The target was a cupin domain-containing protein from Brevundimonas. Its binding site combined helix, strand and loop residues, setting aromatic and methionine side chains among charged ones.

Target sequence: MGGAIETFAALDHLVLLDAEGGAAPLLRSADAWRSVNRSPGGRVIGFSRPQTAEDLHPDKWEMHPAGDEFLHLIEGELEVVLDLPDGGPDAQTRLTLTQGGAVVVPCGVWHRLLLRRPSALMFVTPAGGTRMRPVDAGA

Starting minibinder, 84 residues: MSALEKVLRELKEKGITNPFDVFMVMQRHGVGEEISSPSLHAPKKEMFDYLKMIAREAAEKKGEEGAYVELLRHLRELRAKASR

Predicted complex (target, then binder):
């Protein structure tokens, strides 16, 4: 048995899940994100409360090559836009995520989150490897 | 002109203010050894703090303290203007 088990404020932390089954709460900071990005085989649990469309960076695609991403919408509403490889530019899949809903975004799939209402979500994201590109950079 | 100076020039010329766009500029100019961004779930202010950390490390490795100071000043200004 290690040190004392204590509760912590979920919104102020990232929880780094390492490849060996450990879970470490990290107070949010630049150093916490560096630890996340340098944890091969790990995942990060976090919480966000986007209030405006800009908070979800609607002009950018995101993709995680290291694994699947789990998103759970605690409250609000958002749209998940998926840029699927065989769908072409006009055939992007759009999924509505409402309160209590969840989605798994597969490894390698470019996606965007478009805010419909102020929301609260939990994400479980591969630690490190995140890629970004602008929406207007083509496919 | 150093990589840090090239970054600062591009940010100013293109009016780039979003810290995830700044990261992509830094990556294109080879500033830092990080190939991964923090998630887009990160608030802009946390992302700016990450960028400053990367820039500092790059400057220390290359001995470019003057160029870092100018970029740091610019990033601090952008961070101060960010709403979140």
């Amino acid at each position: 048995m290690g040190g004392a088990i204590e509760t912590f404020a979920a919104l102020d932390h990232l929880v780094l899940l390492d490849a060996e089954g450990g879970a470490a709460p990290l107070l949010r900071s630049a150093d916490a994100w560096r630890s996340v990005n340098r944890s091969p085989g790990g995942r990060v649990i976090g919480f966000s409360r986007p209030q405006t469309a800009e908070d979800l960076h609607p002009d950018k695609w995101e993709m995680h090559p290291a694994g699947d991403e789990f998103l759970h919408l605690i409250e609000g509403e958002l749209e998940v836009v998926l840029d699927l490889p065989d769908g072409g530019p006009d055939a992007q899949t759009r999924l509505t995520l409402t309160q209590g809903g969840a989605v798994v975004v597969p490894c390698g799939v470019w996606h965007r989150l478009l805010l419909r209402r102020p929301s609260a979500l939990m994400f479980v994201t591969p630690a490190g490897g995140t890629r970004m590109r602008p929406v207007d950079a083509g496919a | 002109m150093s990589a840090l100076e090239k970054v600062l020039r591009e940010l100013k010329e293109k009016g780039i203010t979003n810290p995830f766009d700044v990261f992509m500029v830094m990556q294109r100019h080879g500033v830092g050894e990080e190939i991964s961004s923090p998630s887009l779930h990160a608030p802009k202010k946390e992302m700016f703090d990450y960028l400053k950390m990367i820039a500092r490390e790059a400057a220390e490795k290359k001995g470019e303290e003057g160029a870092y100071v100018e970029l740091l000043r610019h990033l601090r200004e952008l961070r101060a203007k960010a709403s979140r």

Every structure and change in binding described here came from computer prediction, and none was measured in a laboratory.

In the starting model, helix 2 of the binder lay against target H57, K60 and M132. The following loop reached target W33, E62 and F123, while helix 3 met target R28, W33 and R34. Each design was made from the running best, and its mutations were carried forward only if it ranked higher.

## Design 1: P43T

Binder P43, in the loop just before helix 3, only grazed target R28. Checked in silico, P43T looked like an upgrade and became the running best.

The threonine made no more contact than the proline had, but its neighbours did. Binder H41 and A42 gained backbone hydrogen bonds to target R28 and H57, respectively, and binder E46 settled against target W33, although binder F20 left target K60. Removing the proline's constraint may have let the loop fit more closely.

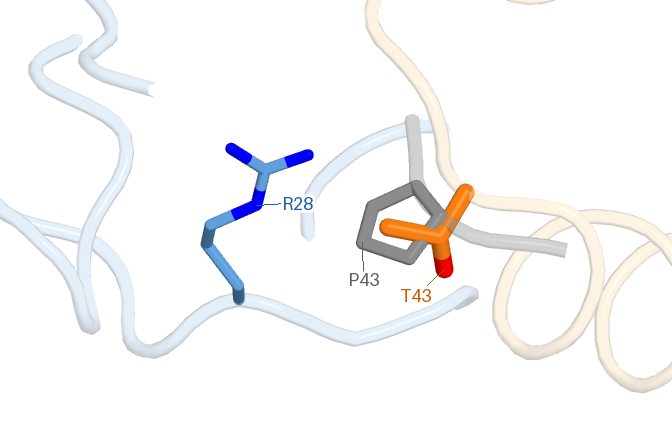
P43T beside target R28, with the old side chain in gray, the new one in orange and the target in blue. The close-ups each come from a single predicted structure, whose polar contacts are dashed; the text counts only contacts that most of the models share.

## Design 2: L40K

Binder loop residue L40 nestled against target H57, K60, E62 and M132. With L40K applied, predicted binding was reduced, and the leucine stayed.

The lysine kept the backbone hydrogen bonds to target H57 and E62 and added a bond to the backbone of target K60, but packed only against E62. Binder F23 also lost target M132. A polar bond apparently could not repay the loss of leucine's compact, nonpolar fit.

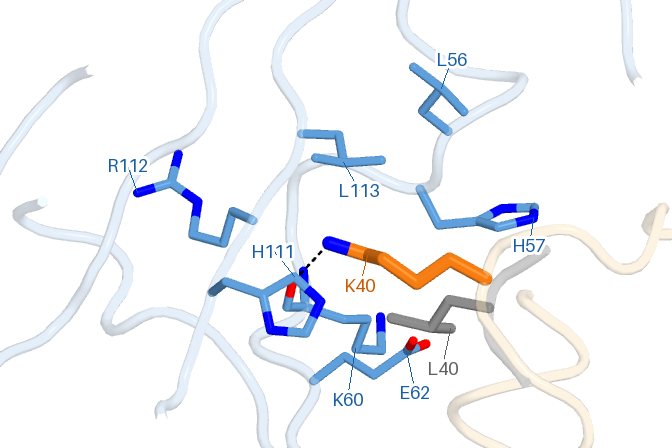
L40K among target H57, K60, E62 and neighbouring residues.

## Design 3: F23Y

Binder F23, in helix 2, rested on target M132. The F23Y design was predicted to be about indistinguishable from the running best and was not kept.

The tyrosine met the same methionine, suggesting that the ring served this contact and the hydroxyl added little. Elsewhere, binder Y50 lost its hydrogen bond to target N37 without evident cost.

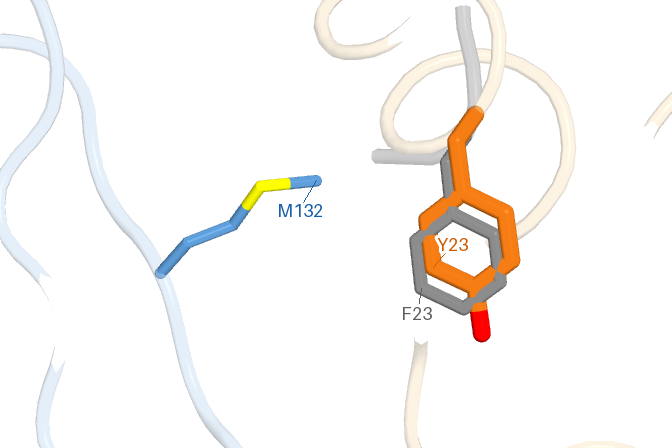
F23Y next to target M132.

## Design 4: D21Q and Y50T

Binder D21, in helix 2, formed a salt bridge with target K60 while lying near the like-charged target D59. Binder Y50, in helix 3, covered target W33 and R34 and hydrogen-bonded to target N37. Together, D21Q and Y50T gave a large loss of predicted affinity and were discarded.

The glutamine still touched target K60 but had no charge to pair with it, and the threonine merely brushed target A30. Losing the salt bridge, the broad aromatic surface or both could account for the result.

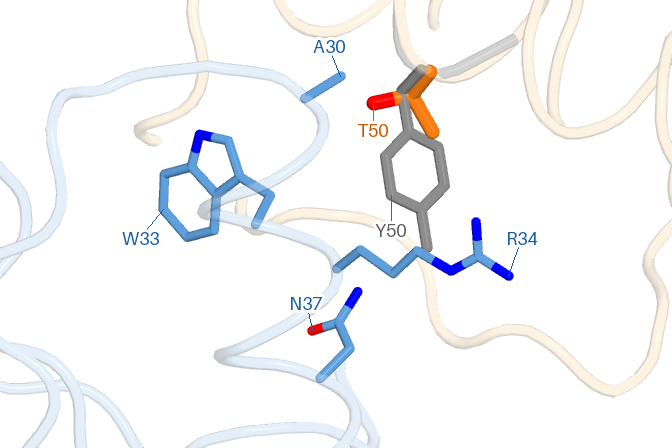
Y50T with target A30, W33, R34 and N37.

## Design 5: E46I and M53W

In helix 3, binder E46 lay against target R28 and W33, making a salt bridge to the arginine and a hydrogen bond to the tryptophan. Binder M53 contacted target A30 and R34. Modelling placed E46I with M53W far below the running best, which stood.

The complex could not be positioned reliably, so the new contacts were unknown. Isoleucine could supply neither polar interaction, and tryptophan may have been too bulky, but their effects could not be separated.

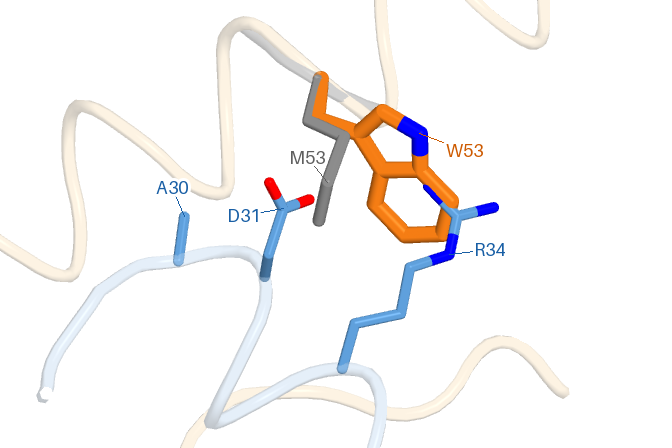
M53W laid onto the earlier design's pose, near target A30, D31 and R34.

## Design 6: S39L and E46Q

Binder loop residue S39 touched target W33 and hydrogen-bonded to target E62, while binder E46 engaged target R28 and W33. Introduced together, S39L and E46Q were a severe setback for predicted binding and were dropped.

Again, no trustworthy arrangement emerged. Glutamine preserved glutamate's size without its charge, and leucine replaced a small hydrogen-bonding group with nonpolar bulk. Either change might have unsettled the interface.

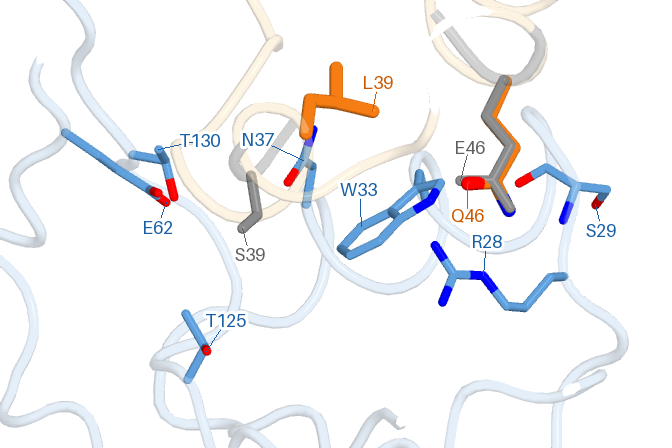
E46Q and S39L superimposed on the earlier design's pose, with target residues including R28, W33 and E62.

## Design 7: A42D and E57G

Binder A42, in the loop, sat against target W33 and made a backbone hydrogen bond to target H57. Binder E57, in helix 3, formed a salt bridge with target R34. In silico, A42D with E57G looked like a major downgrade, and neither was retained.

The aspartate paired with target R28, the glycine made no lasting contact, and the binder shifted. Binder L40 lost its packing against target H57 and K60 and its backbone bond to target E62, although helix 2 gained contacts. The new charge may have pulled the loop out of place, while glycine removed a salt bridge and may have weakened its helix.

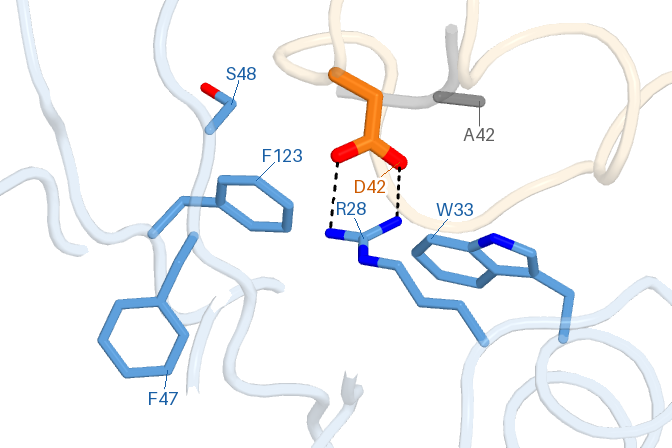
A42D with target R28, W33, F47, S48 and F123.

## Design 8: E46D and D49E

These mutations shortened binder E46, the partner of target R28 and W33, and lengthened binder D49, which skimmed target A30 from the same helix. With both applied, binding was predicted to weaken, so the running best was unchanged.

Binder E49 remained marginal, while binder D46 touched target S29 in place of the arginine and tryptophan. This suggested that position 46 needed reach as well as charge, though the mutation was not tested alone.

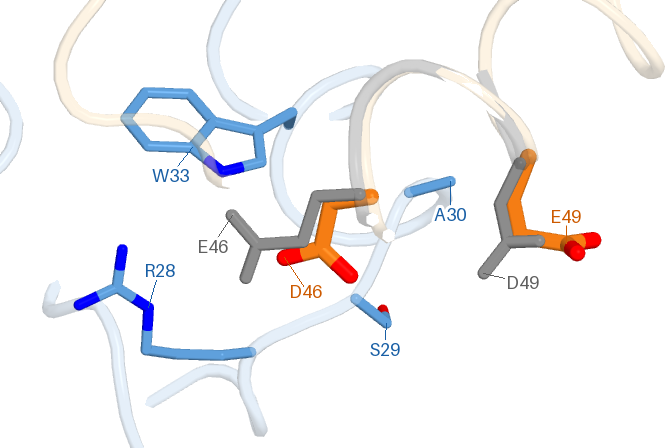
E46D and D49E near target R28, S29, A30 and W33.

## Design 9: F20S and T43E

Binder F20, in helix 2, leaned on target H57 and M132, whereas binder T43 scarcely reached target R28. The design with F20S and T43E was predicted to bind far more loosely than the running best and was set aside.

Its placement was too uncertain to assign contacts. Serine may have left the histidine and methionine uncovered, or the added negative charge may have disturbed the loop.

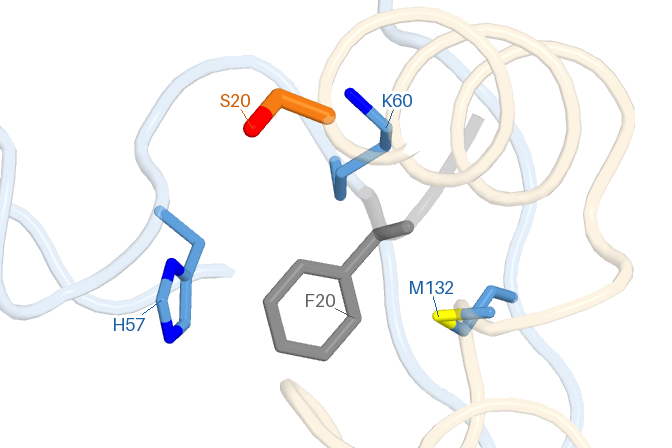
F20S overlaid on the earlier design's pose, beside target H57, K60 and M132.

## Design 10: F20L and E46A

Here leucine replaced binder F20 against target H57 and M132, and alanine replaced binder E46 against target R28 and W33. The variant showed a large loss of predicted affinity and went no further.

The leucine kept both of the ring's partners and added target K60, but the alanine had no stable contact. Binder P38 also lost target W33, and binder L40 its backbone bond to target H57. The missing glutamate seemed the likelier cause, although a cost from F20L could not be excluded.

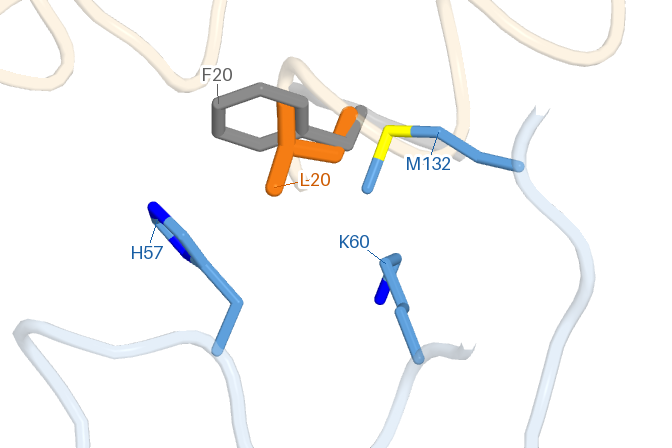
F20L against target H57, K60 and M132.

## Design 11: T43S and E46V

Binder T43 lay at the fringe of target R28, while binder E46 held that arginine and target W33. The computation put T43S with E46V well below the running best, a large drop that ruled the pair out.

The serine made no persistent contact, and the valine only glanced off target S29, A30 and W33. Binder H41 lost its backbone bond to target R28, and binder M53 left target A30. Valine's inability to replace glutamate's polar interactions was a plausible explanation, with serine's share unresolved.

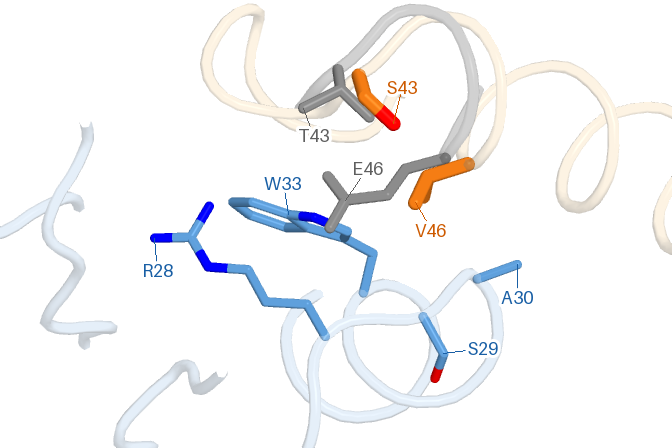
E46V and T43S with target R28, S29, A30 and W33.

## Design 12: L40Y and A42V

In the loop, binder L40 fitted among target H57, K60, E62 and M132, and binder A42 touched target W33. Introduced into this binder, L40Y and A42V were a setback for modelled binding and were not adopted.

The valine preserved alanine's contacts. The tyrosine reached target H111, R112 and L113, hydrogen-bonding to H111, but gave up target K60 and M132. Lysine had lost that packing too, hinting that it mattered more than the new contacts, though valine's bulk may also have contributed.

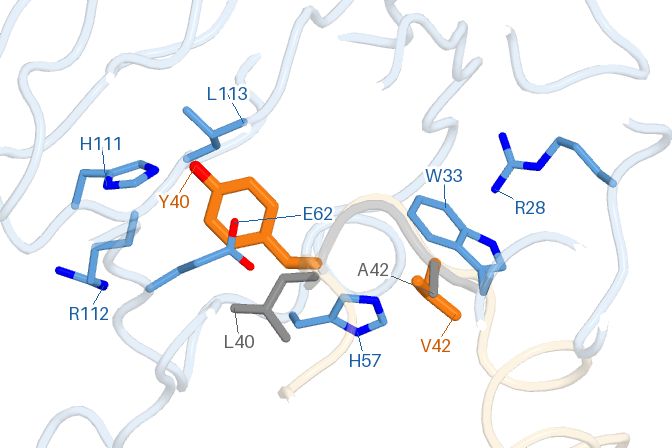
L40Y and A42V among target residues including W33, H57, E62 and H111.

## Design 13: S36D and S37P

Binder loop residues S36 and S37 both made backbone hydrogen bonds to target N37, and S36 also touched target G129 and bonded to its backbone. Checked computationally, S36D with S37P looked like an upgrade, and both joined P43T in the running best.

The hydrogen bonds survived, while the aspartate packed against target N37 and the proline against target T130. Binder I35 gained target R34, and binder M53 lost target A30. Proline may have stiffened the loop in a favourable shape, but the gain belonged to the pair.

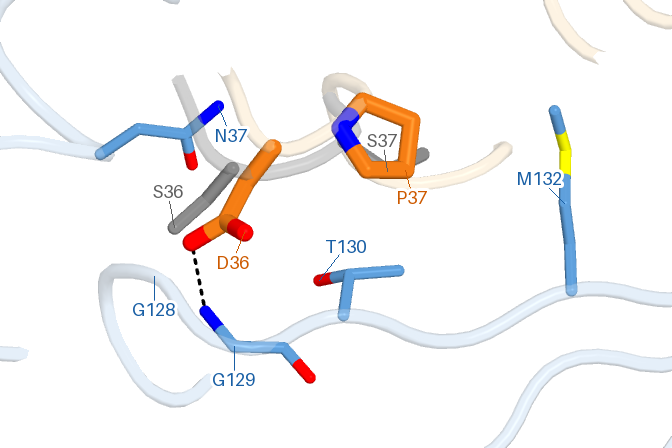
S36D and S37P beside target N37, G128, G129, T130 and M132.

## Design 14: N18K and K44L

Binder N18, in the loop before helix 2, lightly touched target D59 and K60. Binder K44, in helix 3, formed a salt bridge with target E54. With N18K and K44L applied, expected binding was reduced, and the running best held.

The new lysine formed salt bridges with target E54 and D59, while the leucine had no consistent partner. Relocating the charge apparently did not replace what binder K44 supplied, though the contacts alone did not explain why.

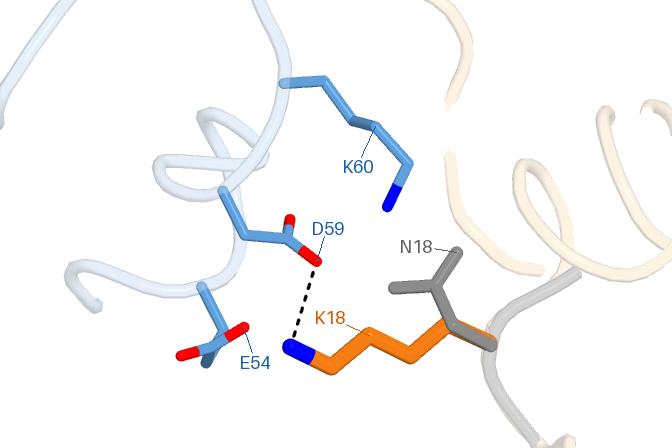
N18K near target E54, D59 and K60.

## Design 15: A58F and V69A

Neither binder A58, in helix 3, nor binder V69, in helix 4, was in sustained contact with the target. The design with A58F and V69A was predicted to bind more tightly than the running best and replaced it.

The new side chains also stayed clear of the target. Elsewhere, binder M53 regained target A30 and binder R84 formed a salt bridge with target D55, while binder I35 lost target R34. Repacking within the binder may have adjusted its helices, but no direct contact explained the gain.

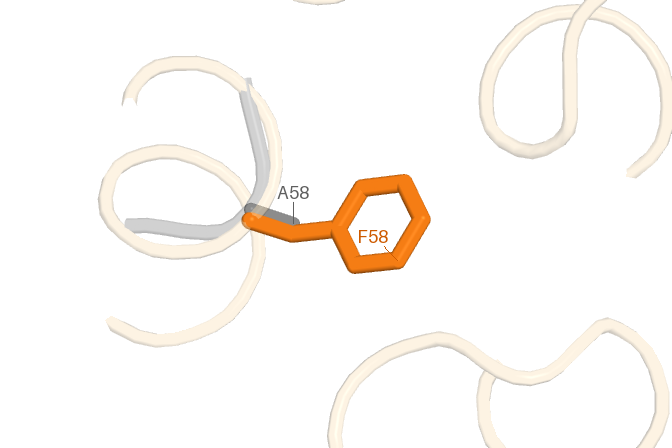
A58F, with no target residue close enough to be drawn.

## Design 16: D36E

Binder D36 hydrogen-bonded through its backbone to target N37 and also bonded to the backbone of target G129. The D36E variant gave roughly equal predicted affinity, so the aspartate stayed.

Glutamate kept both bonds, and binder R84 picked up target Q51. This loop position seemed to tolerate either length of acidic side chain.

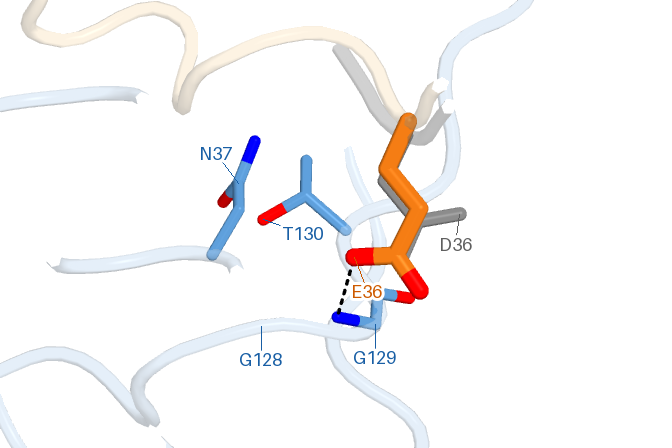
D36E with target N37, G128, G129 and T130.

## The final design and what the target favoured

The best design overall was design 15, carrying S36D, S37P, P43T, A58F and V69A. It ranked far above the starting binder, and its interface was predicted with confidence.

Final sequence: MSALEKVLRELKEKGITNPFDVFMVMQRHGVGEEIDPPSLHATKKEMFDYLKMIAREFAEKKGEEGAYAELLRHLRELRAKASR

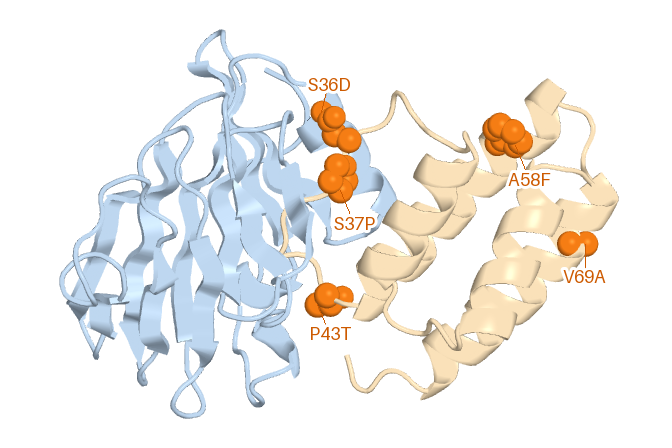
The final complex, with the target in pale blue, the binder in pale orange and the side chains changed from the start as orange spheres.

The predictions favoured a binder loop held by backbone hydrogen bonds, with leucine at 40 packing on target K60 and M132. Small residues at binder positions 39 and 42 lay against target W33, and binder H41, never varied, bonded to target E69. Threonine was preferred to proline at 43, yet proline at 37 helped in company with aspartate at 36, so the value of rigidity seemed to depend on its location.

On helix 3, the favoured designs had glutamate at 46 for target R28 and W33, tyrosine at 50 and methionine at 53 for packing, and binder K44 and E57 opposite target E54 and R34. On helix 2, they had aromatic rings at 20 and 23 around target M132, and binder D21 opposite target K60. Most of these preferences were inferred from paired mutations, including that for binder E46, although every design that replaced it fared worse.

The predictions argued against shortening or neutralising that glutamate, placing lysine or tyrosine at binder position 40, and trading established packing or salt bridges for new contacts elsewhere.